# Changing a minibinder for 2-hydroxychromene-2-carboxylate isomerase

The target was 2-hydroxychromene-2-carboxylate isomerase from Burkholderiales.

Target sequence: MSDQRTPIDFYFDFSSPYGYFGSLHIEKLAAQYGRTVNWHAILLGPVFKVMGIAPIANVPLKGDYSHHDMERSARFHNILFKRPDVLPISSQHAARAVLWTQKNDAAKAVNLIHTLYSAYFTENIDISKLETVLRIAGDVGIDADKLTAALNDDVIKDALKAEVAASIEHGVFGSPFVIVDGESFWGFDRFGQLEVFLKNGKI

Starting binder: MSLYEQALDIVDRAYDDGKITKEDYDEFVKIVDKVAEKGLSKEEINLAKFNSQLLDDYGDEFFDIIKKLN

Backbone model:
């Protein structure tokens, strides 16, 4: 009788291209080693404010590198990717929609995550707009009237603030960020080390 | 009320409602002043959009005004 393995905690911001790349791999990687994924939509704005930093795209020299590297990484991994016209963006409506869906229609939450990411990073759709988030949620079968009401209510807004605060307390500072068995892996480029850890219980 | 004054009013309300710190308030005022004085590049508009999330409920309203002012 095998023990139920603890889930992988996967933290991501919809504004993060590397979060998008990680989102396409994390479930398959987890399943190969008998684990499921807890998806944590976060907002990097508050996180970066705590750290006193700017988004990497806006940091001199590193910004140019990151734009080049995200396209190269997508090619290397055969990931469909088109850098959106607006990067970075405010992702609060998308994150709140995911959080609400996780609480109220959990079967659709992962599909909503993938559909929002794909809209943004493959179709150049501006998912910072509330009406766009609501349309996409409706397209994946989420009750648009209930979601609209929820996104205008402080309950889900406060819940997301609490989730972001909890992620910071766990040491999350970027996207993607993986926590599993007390070990942390920041970045899609650490997924090779993550796999070794999942296989062996150590590196 | 001018677009400039509207943008500053939004930042004032976010601060008065406890949504941002005094440091954040000062940073957003600088953004509004820069838009009004020089305008913002496309990259700077994108950063303003990202940072508007710090204004919590006021973020969409703030960014809409910034775009019009620019």

All structures and binding effects here are computed predictions, not experimental measurements.

## Phenylalanine in place of Asn51

With phenylalanine in place of the binder's Asn51, the first mutant was predicted to bind far worse than the start. Asn51, in helix 3, had no steady contact with the target, yet the mutant could not be placed with confidence. No lost contact explained this, though the ring may have been too bulky.

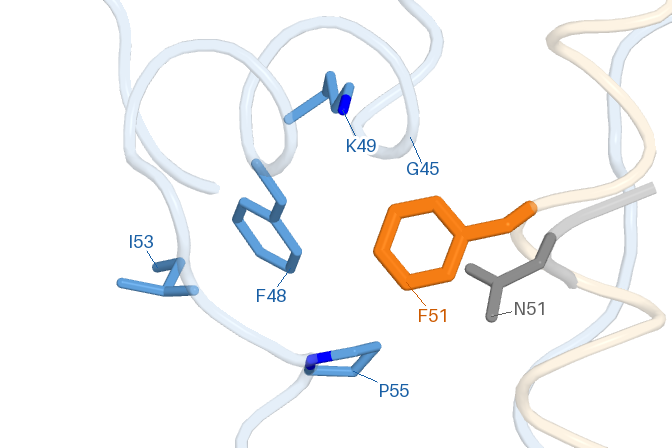
Phenylalanine in place of Asn51, with the old side chain gray, the new one orange, and target residues including Gly45, Phe48 and Pro55 blue. Each close-up shows one of several predicted models, with close polar atoms joined by dashes; some don't hold up in repeat predictions, and the text doesn't count them.

## Phenylalanine in place of Asn46, tyrosine in place of Lys49

Putting phenylalanine in place of Asn46 and tyrosine in place of Lys49, both in the binder's helix 3, made predicted binding worse. Asn46 had rested against the target's Val86, while Lys49 only grazed target Ser90 and Ser128. The mutant's position was uncertain, and neither ring could be blamed individually.

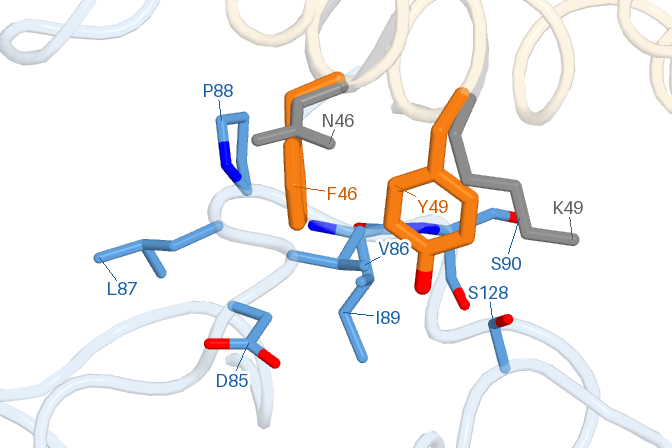
Phe46 and Tyr49, laid onto the earlier design's pose, near target Val86, Ser90 and Ser128.

## Methionine in place of Gln53

Methionine in place of Gln53 was predicted to bind worse. The glutamine, also in helix 3, had packed against target Ser90, and the mutant found no reliable binding position. Methionine has similar reach but no polar tip, so this spot may prefer a hydrogen-bonding group.

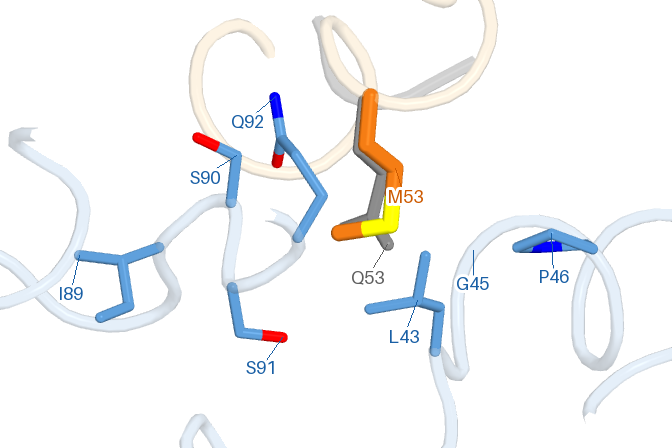
Methionine in place of Gln53, near target Leu43, Ser90 and Gln92.

## Valine in place of Asn46

Predicted binding was also worse with valine in place of Asn46. Although the asparagine had leaned on the target's hydrophobic Val86, a greasier side chain left the complex poorly defined. Perhaps the polar amide mattered. The start remained the best design so far.

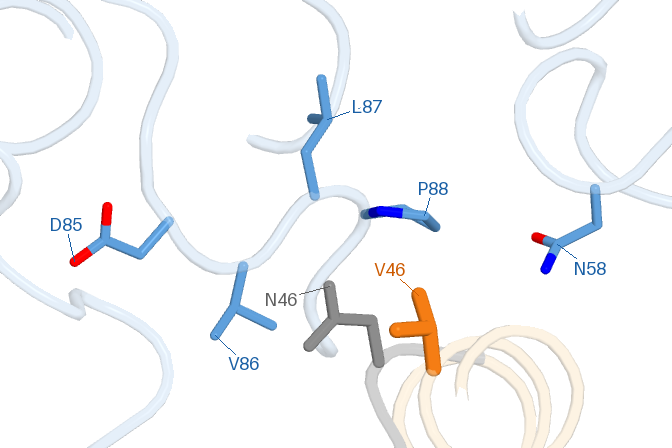
Valine in place of Asn46, beside target Val86 and Leu87.

## Asparagine in place of Lys49, glutamate in place of Gln53

A mutant with asparagine in place of the binder's Lys49 and glutamate in place of Gln53 was predicted to bind better. Where lysine had hardly reached the target, Asn49 packed against Ile89 and hydrogen-bonded to the backbone of Ser90. Glu53 kept the contact with target Ser90, added packing against Leu43, Pro46 and Gln92, and hydrogen-bonded to the backbones of Gly45 and Ser91.

Elsewhere, binder Asn46 gained a hydrogen bond to target Leu87's backbone, while binder Glu27 lost its salt bridge to the target's Lys49. Pairing polar side chains with exposed backbone probably helped, although the credit could not be divided. Both changes were carried forward in the new best design so far.

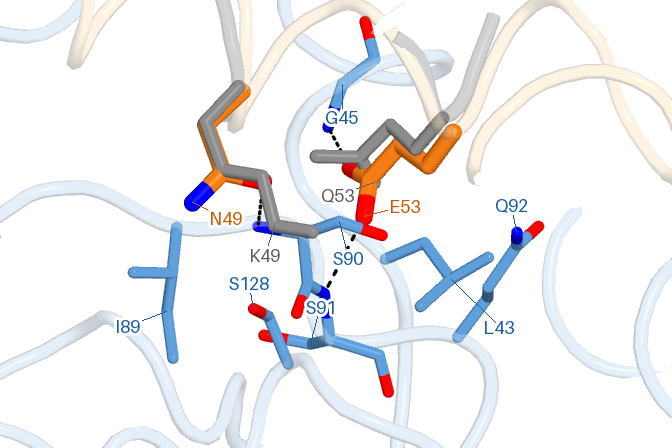
Asn49 and Glu53 among target Gly45, Ile89, Ser90 and Ser91.

## Alanine in place of Ile10

Alanine in place of Ile10 was predicted to bind about as well as the best design so far. Neither side chain at this helix 1 position steadily touched the target, and contacts elsewhere shifted little. Ile10 stayed.

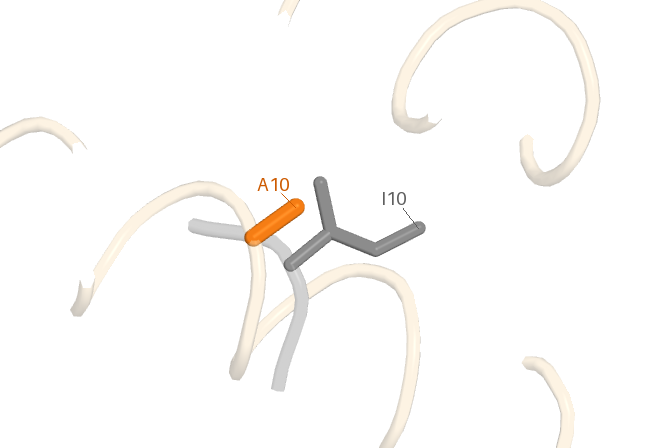
Alanine in place of Ile10, with no target residue close enough to draw.

## Phenylalanine in place of Asn51, glutamine in place of Gly59

Combining phenylalanine in place of Asn51 with glutamine in place of Gly59 gave worse predicted binding. Gly59, in helix 4, had made no steady contact, whereas Gln59 hydrogen-bonded to target Ser90 and Gln92. Phe51 found no lasting partner, and binder Asn49 and Phe50 both lost their packing against target Ile89. Those losses may have outweighed the new bonds, and the pair was dropped.

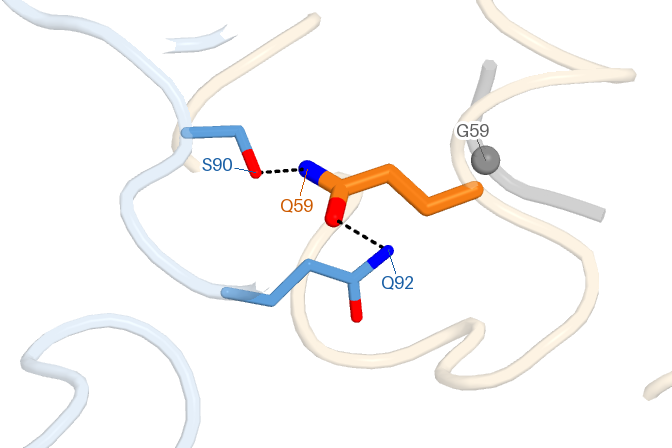
Glutamine in place of Gly59, near target Ser90 and Gln92.

## Leucine in place of Phe50

With leucine in place of Phe50, the binder was predicted to bind far worse. The helix 3 phenylalanine had nestled among target Leu44, Gly45, Phe48, Pro55, Pro88 and Ile89. Leucine no longer reached Leu44, Pro55 or Ile89, which suggested it was too small for this hydrophobic patch.

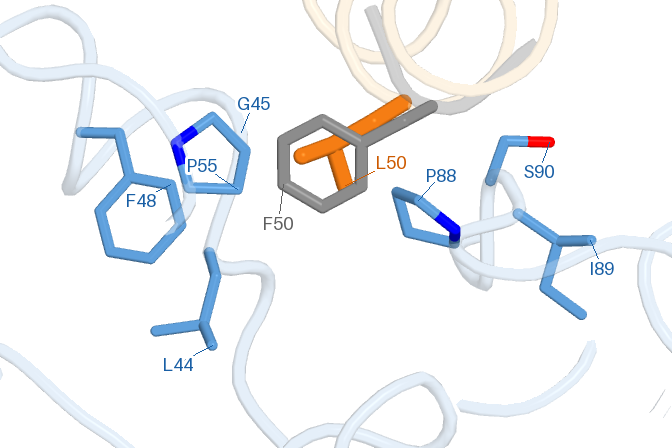
Leucine in place of Phe50, among target Leu44, Phe48, Pro55 and Pro88.

## Phenylalanine in place of Asn51, glutamate in place of Lys67

Phenylalanine in place of Asn51, together with glutamate in place of Lys67, was predicted to bind worse. Neither original residue had a steady target contact. This time Phe51 packed against target Gly45 and Pro55, and Glu67, in helix 4, formed a salt bridge with target Lys129. Binder Glu53 slipped off target Gln92 and came near the like-charged Asp13, but the contacts did not clearly explain the result. Neither change was kept.

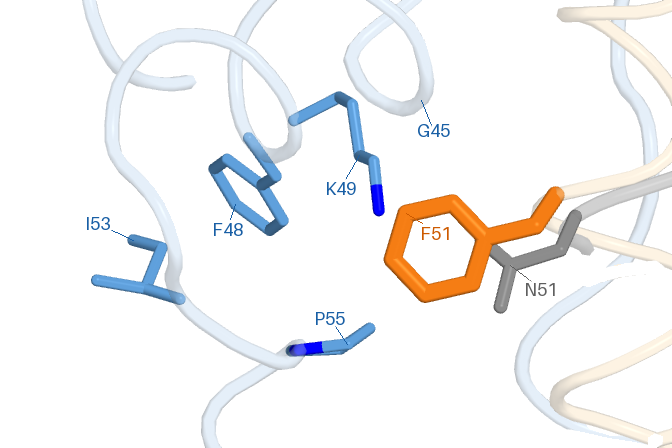
Phenylalanine in place of Asn51, near target Gly45 and Pro55.

## Glutamine in place of Gly59

On its own, glutamine in place of Gly59 was predicted to bind far better than the best design so far. Where glycine offered no side chain, glutamine packed against target Gln92 and hydrogen-bonded to Ser90, Gln92 and His93. Its amide can both donate and accept hydrogen bonds, which likely suited this polar cluster.

Binder Glu53 gave up its packing on target Gln92, apparently at little cost. The result also pointed to Phe51 as the liability in the earlier pairing with Gln59. Gln59 joined Asn49 and Glu53 in the best design so far.

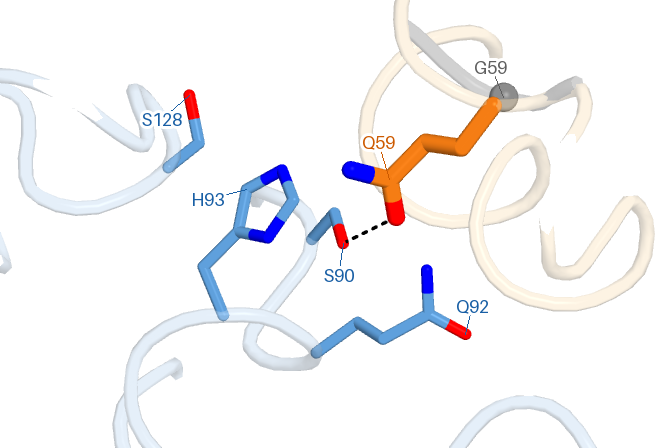
Glutamine in place of Gly59, beside target Ser90, Gln92 and His93.

## Serine in place of Asn49, lysine in place of Glu53

Predicted binding became far worse with serine in place of Asn49 and lysine in place of Glu53. Asn49 had been hydrogen-bonding to target Ser90's backbone and, by now, to Ser128, while Glu53 held the backbones of target Gly45 and Ser91. The mutant had no dependable placement. Serine may have been too short, and lysine cannot accept hydrogen bonds as glutamate does, but their effects were not separated.

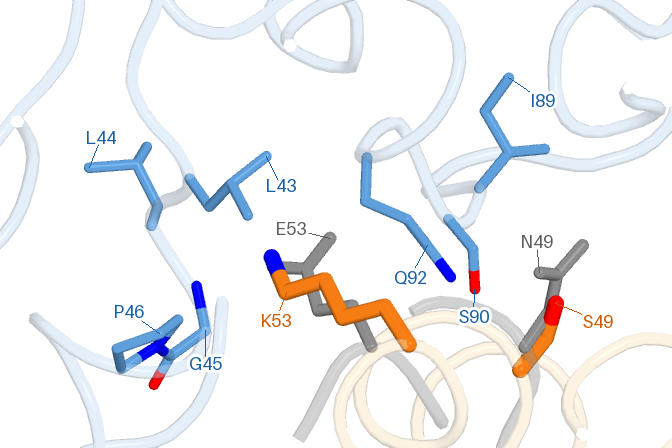
Ser49 and Lys53 near target Gly45, Ile89 and Ser90.

## Arginine in place of Asn49

The mutant with arginine in place of Asn49 was predicted to bind far worse. Arginine kept the hydrogen bond to target Ser128 and added a salt bridge to Asp126, but gave up the contacts with Ile89 and Ser90's backbone. Binder Phe50 also lost target Ile89, and binder Gln59 lost its bond to target His93. Like the original lysine, arginine seemed too long to fit snugly here.

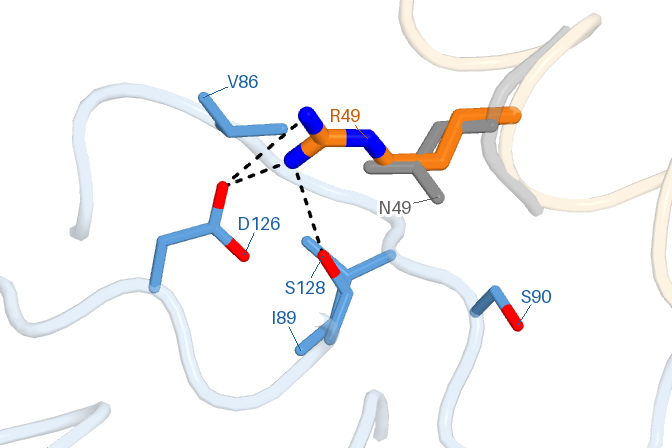
Arginine in place of Asn49, near target Ile89, Asp126 and Ser128.

## Leucine in place of Phe50, alongside Gln59

Leucine in place of Phe50, now in the design carrying Gln59, was predicted to bind far worse. Phe50 had still filled the same hydrophobic patch, and without it no convincing complex emerged. The added hydrogen bonds apparently could not make up for the ring.

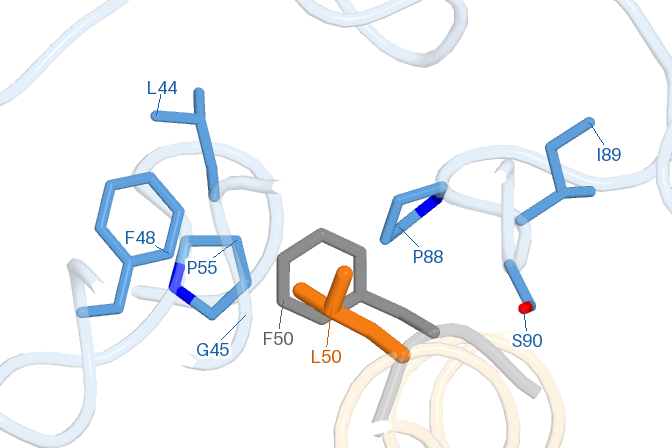
Leucine in place of Phe50, with target Leu44, Phe48, Pro55 and Ile89.

## Tyrosine in place of Glu27

Tyrosine in place of Glu27 led to worse predicted binding. In the best design so far, this helix 2 glutamate had regained its salt bridge with target Lys49. Neutral tyrosine made no steady contact, and binder Asn49 and Glu53 lost contacts with target Ser128 and Ser90, respectively. The charge pair may have helped to seat the binder.

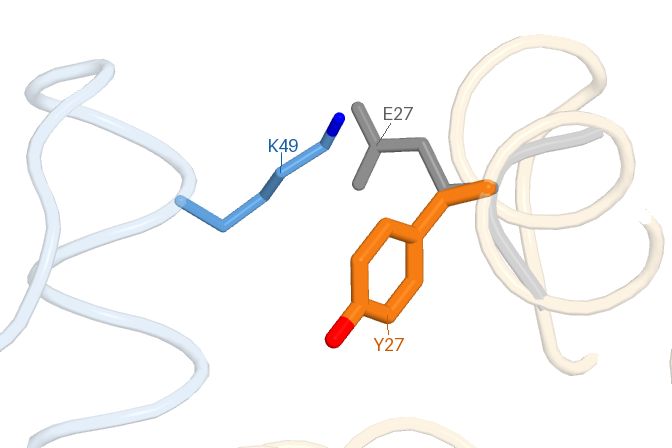
Tyrosine in place of Glu27, near target Lys49.

## Tyrosine in place of Lys42

With tyrosine in place of Lys42, the design was predicted to bind far worse. The lysine, in helix 3, had hydrogen-bonded to the backbone of target Asp85, and the mutant could not be positioned reliably. A rigid ring was probably a poor substitute for that flexible, charged donor.

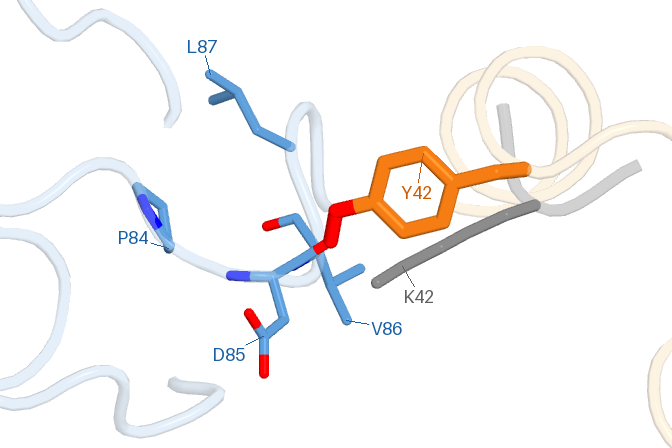
Tyrosine in place of Lys42, near target Pro84, Asp85 and Val86.

## What this target wants from a binder

The best design overall carried asparagine in place of Lys49, glutamate in place of Gln53 and glutamine in place of Gly59. It had a confidently modelled interface and was predicted to bind far better than the start.

Final binder: MSLYEQALDIVDRAYDDGKITKEDYDEFVKIVDKVAEKGLSKEEINLANFNSELLDDYQDEFFDIIKKLN

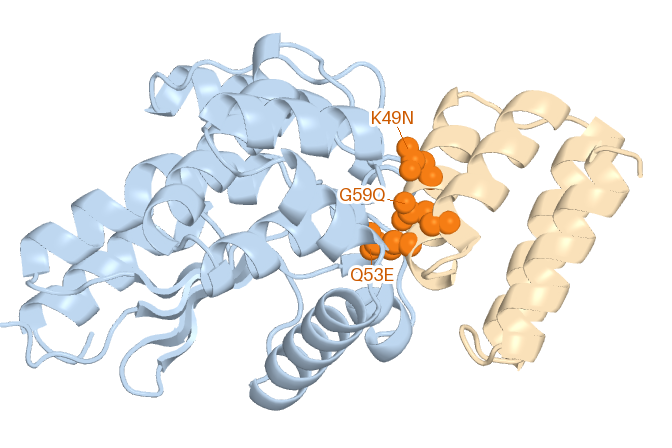
The final complex, with the target pale blue, the binder pale orange and the side chains that differ from the start as orange spheres.

The predictions favored a large aromatic side chain at binder position 50, filling the patch around target Phe48, Pro55 and Ile89. Around it, they favored polar residues that reach the target's backbone: Lys42, Asn46 and the pair Asn49 and Glu53. The clearest single gain came from an amide at position 59, facing target Ser90, Gln92 and His93.

Acidic binder residues complemented the target's positive charges, with Glu23, Asp24 and Glu27 meeting Lys49, Asp56 meeting Arg96 and Lys161, and Asp57 meeting Lys157. Of these, only Glu27 was tested.

The predictions argued against leucine at binder position 50, phenylalanine at 51, a long basic side chain at 49, and hydrophobic or aromatic replacements at 27, 42, 46 and 53. They did not favor a new salt bridge that came at the expense of close packing and backbone hydrogen bonds.